# Nanobody edits against a RelE/StbE family toxin

The target was a type II toxin-antitoxin system mRNA interferase toxin of the RelE/StbE family, from the Parcubacteria group.

Target sequence: MMRIFEGPRFEKGLARIPRSVQAKLASLLEILRGDPFDVRLHTKPLEEPLRGFFSFRIARDWRVLFRFLDSQEILLLGVKHRKDIYR

Starting nanobody, numbered sequentially along the chain: QVQLQESGGGLVQAGGSLRLSCTTSGFDIDDELLSWFRQAPGEEREFVGEIWGGRSSTRYADSVKGRFTISRDNAKNTFYLQMNSLKTEDTAVYYCARFGGGGWAPGSRSVYDPWGQGTQVTVSS

Predicted structure:
């Protein structure tokens, strides 16, 4: 199982998203712990300049940015509505 | 105000060593994701390596792995790039940057905020 760490900007973002999204995220984090590439996450690698970073989805509208620290550890870096990922 | 400033660049012969410093102000580096980039003339800025303060976890580009080491000193709000076995292809302006959590789209530089102003490293043969 993966060990998941939360960066300060993820923690800040988490506090600001709707509670219904927080609940879905909690369930997805358990899936992430088991398999970061589980189809339910829709995990994708990001392109330059974010090569080495990944995102997964919370439903259709929310994205979580993360990175592997090693083969068994993940750092969560942010959570945003998809309309804000270009900002 | 949040700022980063690189120092320690210069001219060094191939095979030599150099240590760059990135001094930070306006934030605590304990739990930040901090990175080194470099840019040679006419090229895109490229990732060199990073450190996450929470566990002192490091990651490096393949081109520098085994030769470069990133470390930090939280008391001085400074992190370092130790460069060993330098090659002429390491010649570049080196930048430090903080992960700021900005835009995630391709081509966005706002994901890193702030950037340092850069320090020149020149490796002569």
């Amino acid at each position: 199982m993966m060990r998941i760490f939360e960066g300060p900007r993820f923690e800040k973002g988490l506090a600001r998203i709707p509670r219904s999204v927080q609940a879905k995220l909690a369930s997805l984090l358990e899936i992430l712990r088991g398999d970061p590439f589980d189809v339910r996450l829709h995990t994708k690698p990001l392109e330059e300049p974010l090569r080495g970073f990944f995102s997964f989805r919370i439903a259709r509208d929310w994205r979580v940015l993360f990175r592997f620290l090693d083969s068994q550890e993940i750092l969560l870096l942010g959570v945003k509505h998809r309309k804000d990922i270009y900002r | 105000q949040v700022q980063l400033q690189e120092s320690g660049g210069g001219l060094v012969q191939a095979g030599g060593s150099l240590r760059l410093s990135c001094t930070t102000s306006g934030f605590d580096i304990d739990d930040e994701l901090l990175s080194w980039f470099r840019q040679a003339p006419g090229e895109e800025r490229e990732f060199v390596g990073e450190i996450w303060g929470g566990r002192s976890s490091t990651r490096y580009a393949d081109s520098v792995k085994g030769r470069f080491t990133i470390s930090r000193d939280n008391a001085k709000n400074t992190f370092y790039l130790q460069m060993n076995s330098l090659k002429t292809e390491d010649t570049a302006v080196y930048y430090c940057a903080r992960f700021g959590g900005g835009g995630w789209a391709p081509g966005s530089r706002s994901v890193y905020d702030p950037w340092g102003q850069g320090t020149q490293v020149t490796v002569s043969s």

All structures and changes in binding came from a computational model, and none was measured.

Round 1. Phe99Met + Gly107Tyr came out behind the starting design in the prediction. In CDR3, methionine kept phenylalanine's contacts with target Leu65 and Leu77, while Tyr107 only grazed target Glu48 and Pro49. Nearby binder glycines lost backbone hydrogen bonds to target Arg9, Lys80 and Arg87, suggesting a disturbed loop.

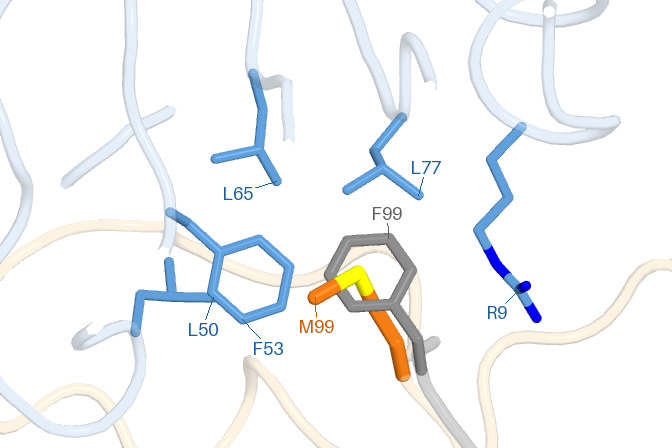
Phe99Met, with the old side chain gray, the new one orange and target residues including Arg9, Leu65 and Leu77 blue. Throughout, dashed lines are the polar contacts of just the one model drawn; a bond that most other predictions lack is treated as absent in the text.

Round 2. Trp52Tyr + Arg55Gly + Trp104Phe left the modelled interaction about unchanged, so the starting design remained the current lead. Both edited CDR2 positions lost contact with target Phe5, and Arg55's salt bridge to target Glu73 disappeared. Phe104 kept much of tryptophan's packing but lacked its backbone bond to target Ile85. The contacts did not explain why these losses were tolerated.

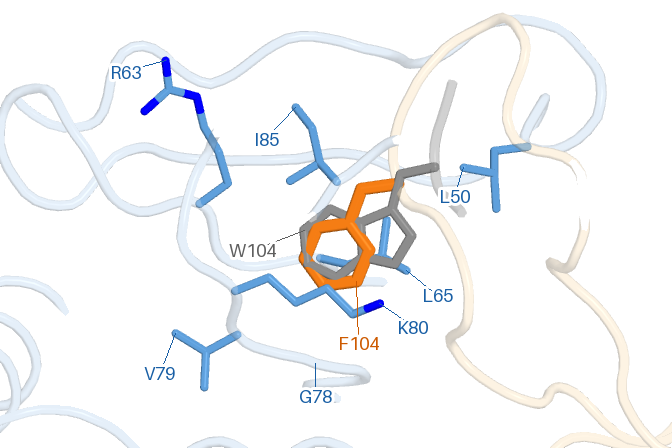
Trp104Phe among target Leu50, Arg63, Leu65 and Ile85.

Round 3. Arg55Trp + Ser57Ile was far less likely to bind, by the model, which could not place the variant reliably. Previously, Arg55 had paired with target Glu73 and Ser57 had brushed target Leu69. Two bulky hydrophobic replacements may have crowded this part of CDR2.

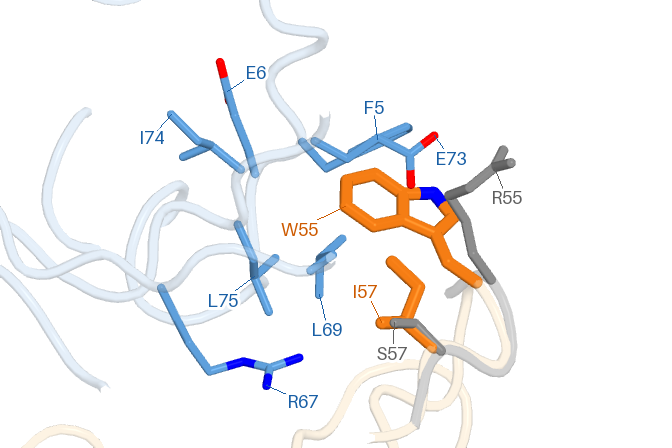
Arg55Trp + Ser57Ile laid onto the earlier pose, near target Phe5, Leu69 and Glu73.

Round 4. Trp52Tyr + Gly100Thr came out about level in the prediction and was not kept. Tyrosine preserved packing against target Leu69 and Leu75 but missed Phe5. In CDR3, Thr100 lacked glycine's backbone bond to target Arg9. Neither lost contact appeared essential.

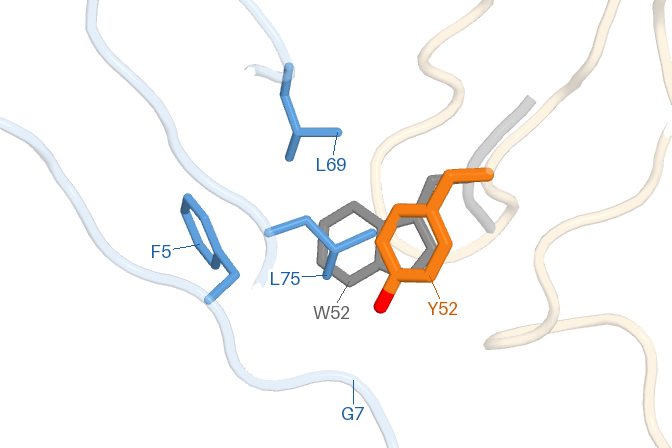
Trp52Tyr beside target Phe5, Leu69 and Leu75.

Round 5. Gly103Ser + Val111Ala strengthened the modelled interaction and became the current lead. Ser103 kept the backbone bond to target Arg87 and added packing against Tyr86, while Ala111 still touched target Leu50. Binder Pro106, Gly107 and Tyr112 gained contacts with target Glu47, Glu48 and Leu50 respectively, suggesting that the pair let CDR3 settle closer.

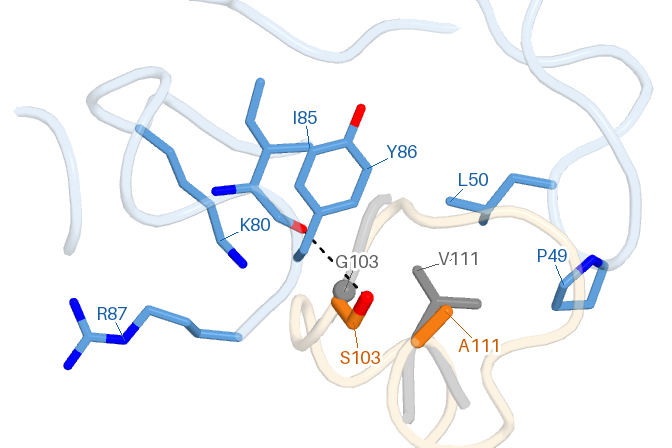
Gly103Ser + Val111Ala near target Leu50, Tyr86 and Arg87.

Round 6. Glu32Trp + Trp52Ser + Ser108Tyr was computed to be strongly unfavorable, with no dependable bound arrangement. The edits removed the CDR1 carboxylate that had paired with target Arg9 and the ring that had covered target Phe5, Leu69 and Leu75. They also added bulk near target Pro49, and any of these changes could have contributed.

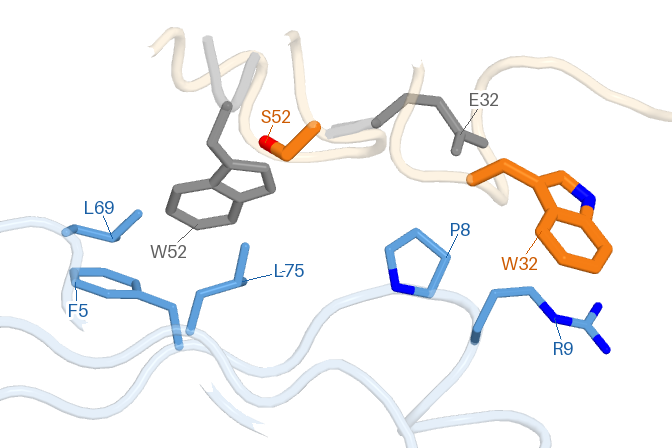
Trp52Ser + Glu32Trp near target Phe5, Arg9, Leu69 and Leu75.

Round 7. With Gly102Tyr + Gly107Thr + Ala111Met, the modelled interaction got weaker. Tyr102 kept the backbone bond to target Lys80, and Met111 additionally reached target Leu65. However, Thr107 lost the backbone bond to target Glu48, and binder Trp104 lost contact with target Leu50. The larger side chains may have undone the close fit of CDR3.

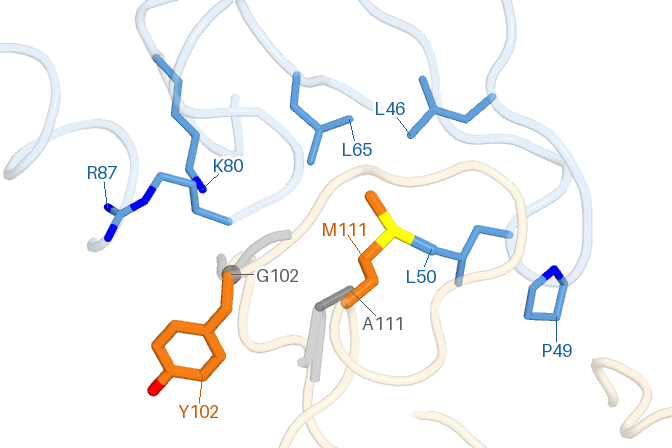
Ala111Met + Gly102Tyr near target Leu50, Leu65 and Lys80.

Round 8. Ser103Gly + Trp104Phe fell behind the current lead in the prediction. Glycine gave up serine's contacts with target Tyr86 and Arg87, and the smaller ring no longer reached target Leu50. Binder Gly107 also lost its bond to target Glu48. Since round 2 had tolerated Phe104, the ring change could not simply be blamed.

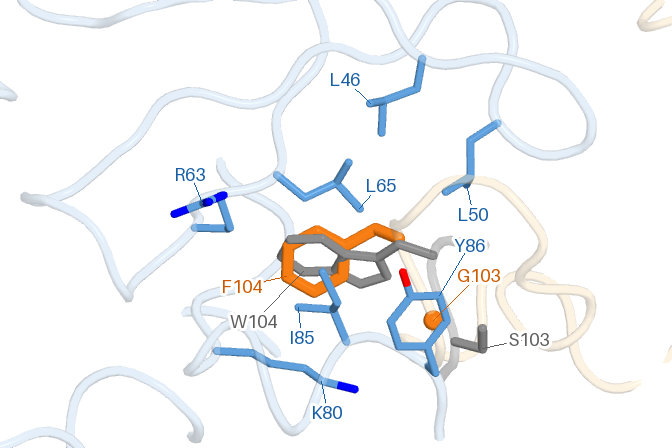
Trp104Phe + Ser103Gly among target Leu50, Leu65, Ile85 and Tyr86.

Round 9. Asp31Leu + Phe99Met + Trp104Val made the modelled interaction much weaker. Leu31 still touched target Pro8, but Met99 lost packing against target Arg9, Leu65 and Leu77. Val104 lost contact with target Leu50, Val64, Gly78 and Lys80, and the bond to Ile85. Removing both rings probably left the center of the interface underfilled.

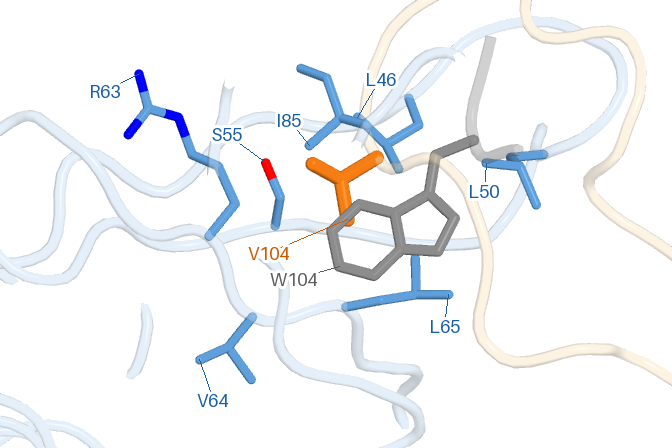
Trp104Val beside target Ser55, Arg63, Leu65 and Ile85.

Round 10. Trp52Val + Tyr112Leu came out far behind in the prediction, and its position on the target was uncertain. Trp52 had rested on target Phe5, Leu69 and Leu75, and binder Tyr112 on target Pro49 and Leu50. Smaller, branched side chains presumably could not replace those broad aromatic faces.

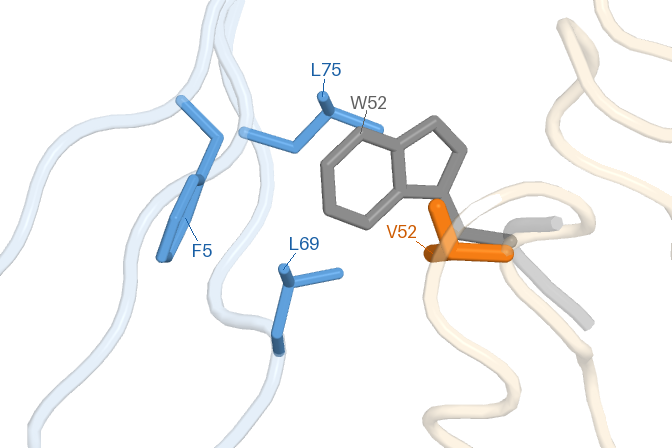
Trp52Val near target Phe5, Leu69 and Leu75.

Round 11. Asp30Ser + Trp52Tyr + Gly100Thr was computed to be roughly neutral and was not kept. Position 30 made no lasting contact either way. Tyr52 again held target Leu69 and Leu75, while Thr100 traded a backbone bond to target Arg9 for packing. New hydrogen bonds from CDR2 to target Arg51 and Arg67 may have offset the losses.

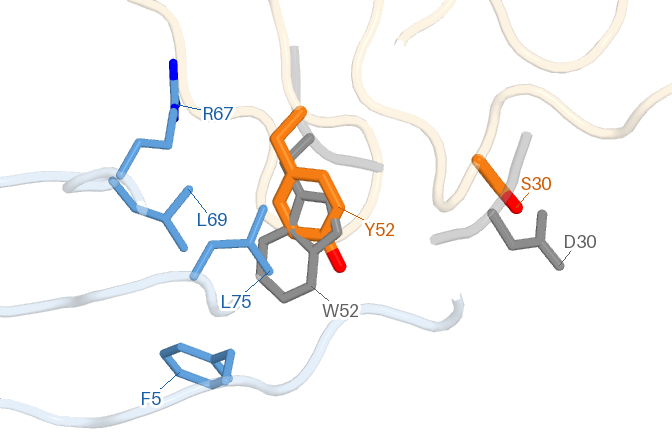
Trp52Tyr + Asp30Ser with target Phe5, Arg67, Leu69 and Leu75.

Round 12. Trp52Phe + Gly107Phe was less likely to bind, by the model. Phe52 lost contact with target Phe5, as the tolerated tyrosine had, and Phe107 kept the backbone bond to target Glu48. The contacts therefore offered no clear explanation.

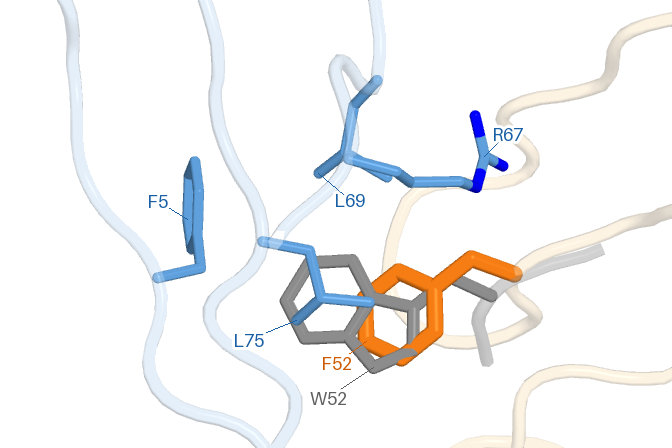
Trp52Phe beside target Phe5, Arg67, Leu69 and Leu75.

Round 13. Gly102Arg + Ser108Pro + Tyr112Thr was computed to be highly unfavorable, and no reliable complex emerged. Threonine removed the ring that had lain against target Pro49 and Leu50, while proline may have restricted the CDR3 backbone. The effect of Arg102, replacing a glycine bonded to target Lys80, could not be separated.

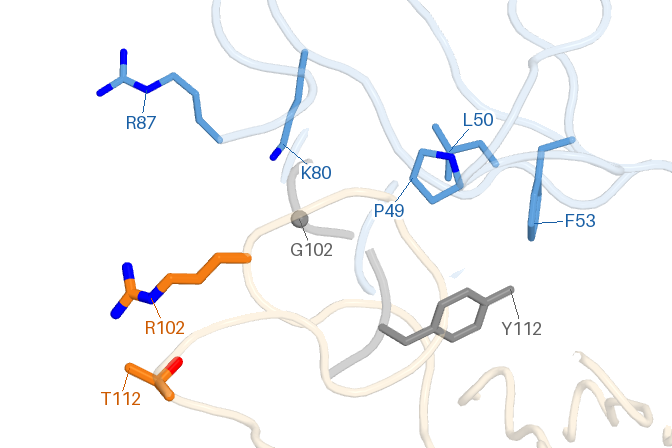
Gly102Arg + Tyr112Thr near target Pro49, Leu50 and Lys80.

Round 14. Arg59Asn + Gly100Ser + Gly102Arg came out ahead in the prediction and became the current lead. Arg59 in CDR2 had sat against the like-charged target Arg67, whereas neutral asparagine hydrogen-bonded to the backbone of target Phe68. Ser100 and Arg102 kept the backbone bonds to target Arg9 and Lys80, although binder Ser103 lost its bond to target Arg87. Reduced repulsion plausibly helped, but no edit was isolated.

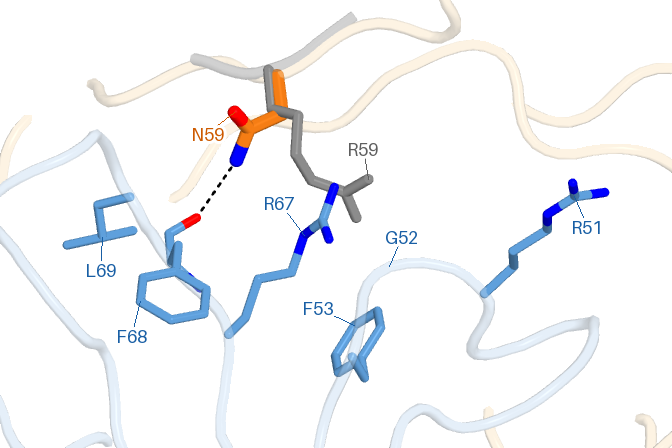
Arg59Asn beside target Arg67 and Phe68.

Round 15. Trp52Tyr + Gly53Val + Ser108Ala was computed to be favorable, and all three edits joined the current lead. Tyr52 retained target Leu69 and Leu75 while losing Phe5. Val53 made no stable contact, and Ala108 only brushed target Pro49, as serine had. The contacts did not account for the gain.

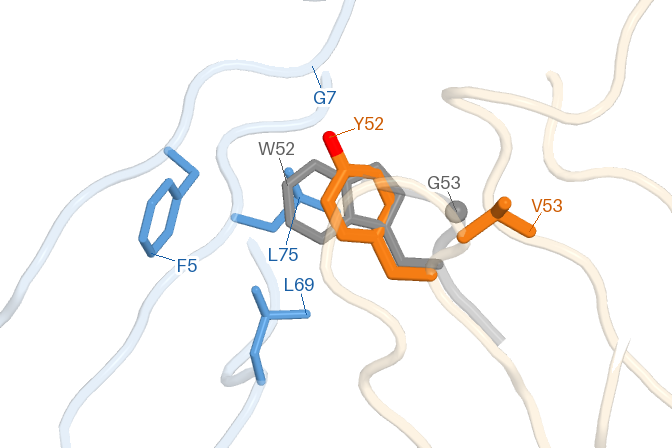
Trp52Tyr + Gly53Val near target Phe5, Leu69 and Leu75.

Round 16. Tyr52Trp + Asn59Arg + Ser100Gly weakened the modelled interaction. Trp52 regained target Phe5, and Gly100 kept the bond to target Arg9. Arg59 bonded to the backbone of target Arg51 instead of Phe68 and again lay beside target Arg67, consistent with a cost from like charges.

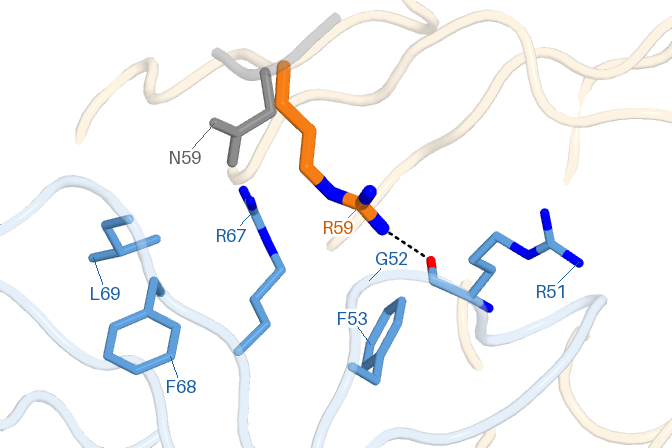
Asn59Arg near target Arg51, Arg67 and Phe68.

Round 17. Leu33Ile + Arg98Gln + Arg102Phe was less likely to bind, by the model. In CDR1, Ile33 kept target Phe53 and Leu77 and added Leu75. Gln98 removed a like charge near target Arg9, and Phe102 kept the backbone bond to target Lys80. These seemingly harmless changes left the decline unexplained.

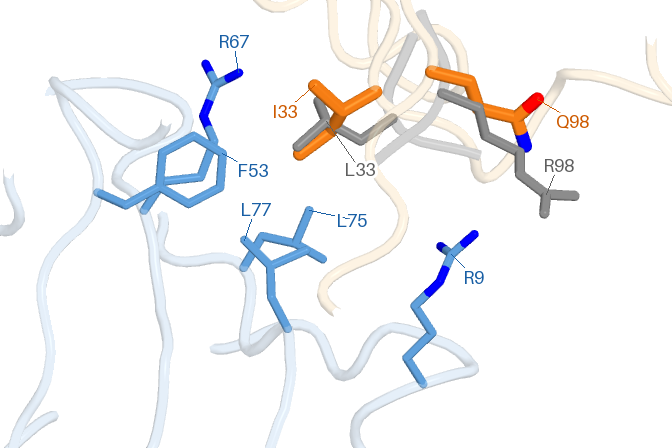
Leu33Ile + Arg98Gln with target Arg9, Phe53, Leu75 and Leu77.

Round 18. Ser100Thr + Arg102Asp + Ala105Gly was computed to be unfavorable. Asp102 still bonded to target Lys80, but Thr100 lost the bond to target Arg9, and Gly105 lost alanine's packing against target Tyr86. The loop's contacts with target Glu47 and Glu48 also vanished, perhaps because it had loosened.

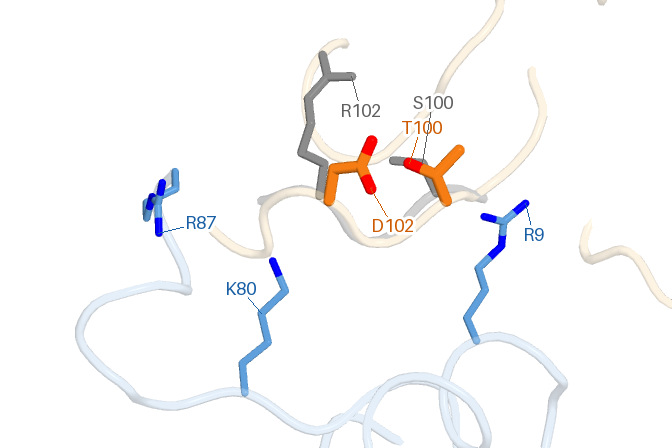
Arg102Asp + Ser100Thr near target Arg9, Lys80 and Arg87.

Round 19. Asp28Thr + Arg102Asp + Ser103Asn came out behind in the prediction. Position 28 stayed out of contact, and Asp102 kept the bond to target Lys80. Asn103 leaned on target Arg87, giving up serine's bond to target Ile85 and packing against Tyr86, which may have mattered. Binder Phe37 also lost contact with target Pro49.

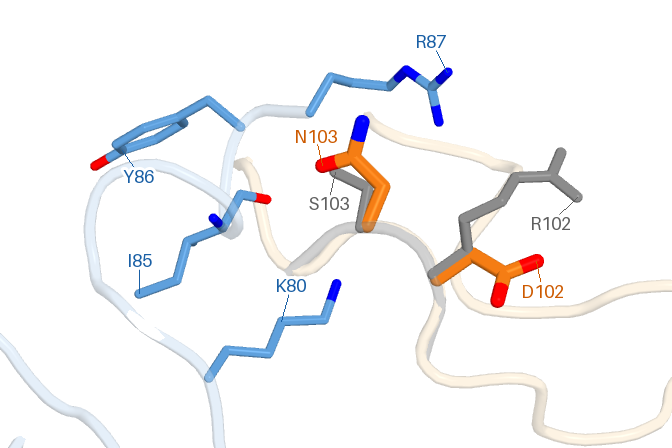
Ser103Asn + Arg102Asp near target Lys80, Ile85, Tyr86 and Arg87.

The best design came from round 15 and was far ahead of the start in the prediction. It carried Trp52Tyr + Gly53Val + Arg59Asn + Gly100Ser + Gly102Arg + Gly103Ser + Ser108Ala + Val111Ala.

Final sequence: QVQLQESGGGLVQAGGSLRLSCTTSGFDIDDELLSWFRQAPGEEREFVGEIYVGRSSTNYADSVKGRFTISRDNAKNTFYLQMNSLKTEDTAVYYCARFSGRSWAPGARSAYDPWGQGTQVTVSS

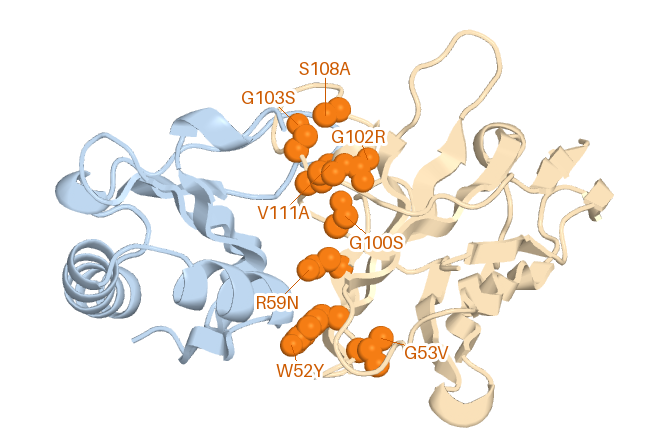
The final complex, with the target pale blue, the binder pale orange and side chains differing from the start as orange spheres.

The predictions favored aromatic side chains on the target's hydrophobic patches: binder Phe99 and Trp104 around target Leu50 and Leu65, binder Tyr112 on target Pro49 and Leu50, and tyrosine or tryptophan at binder position 52 over target Leu69 and Leu75. Small CDR3 residues, notably Ser103, Ala105, Gly107 and Ala111, appeared to let that loop lie close and form backbone hydrogen bonds. Target Arg9 and Arg67 paired with binder Glu32 and Glu50, and the best designs placed a neutral polar residue at binder position 59. Because edits always came in groups, these preferences remained inferences. The changes to avoid, by the model, were replacing the aromatic anchors with nonaromatic residues, enlarging Gly107, adding hydrophobic bulk at binder positions 55 and 57 together, and returning a positive charge beside target Arg67.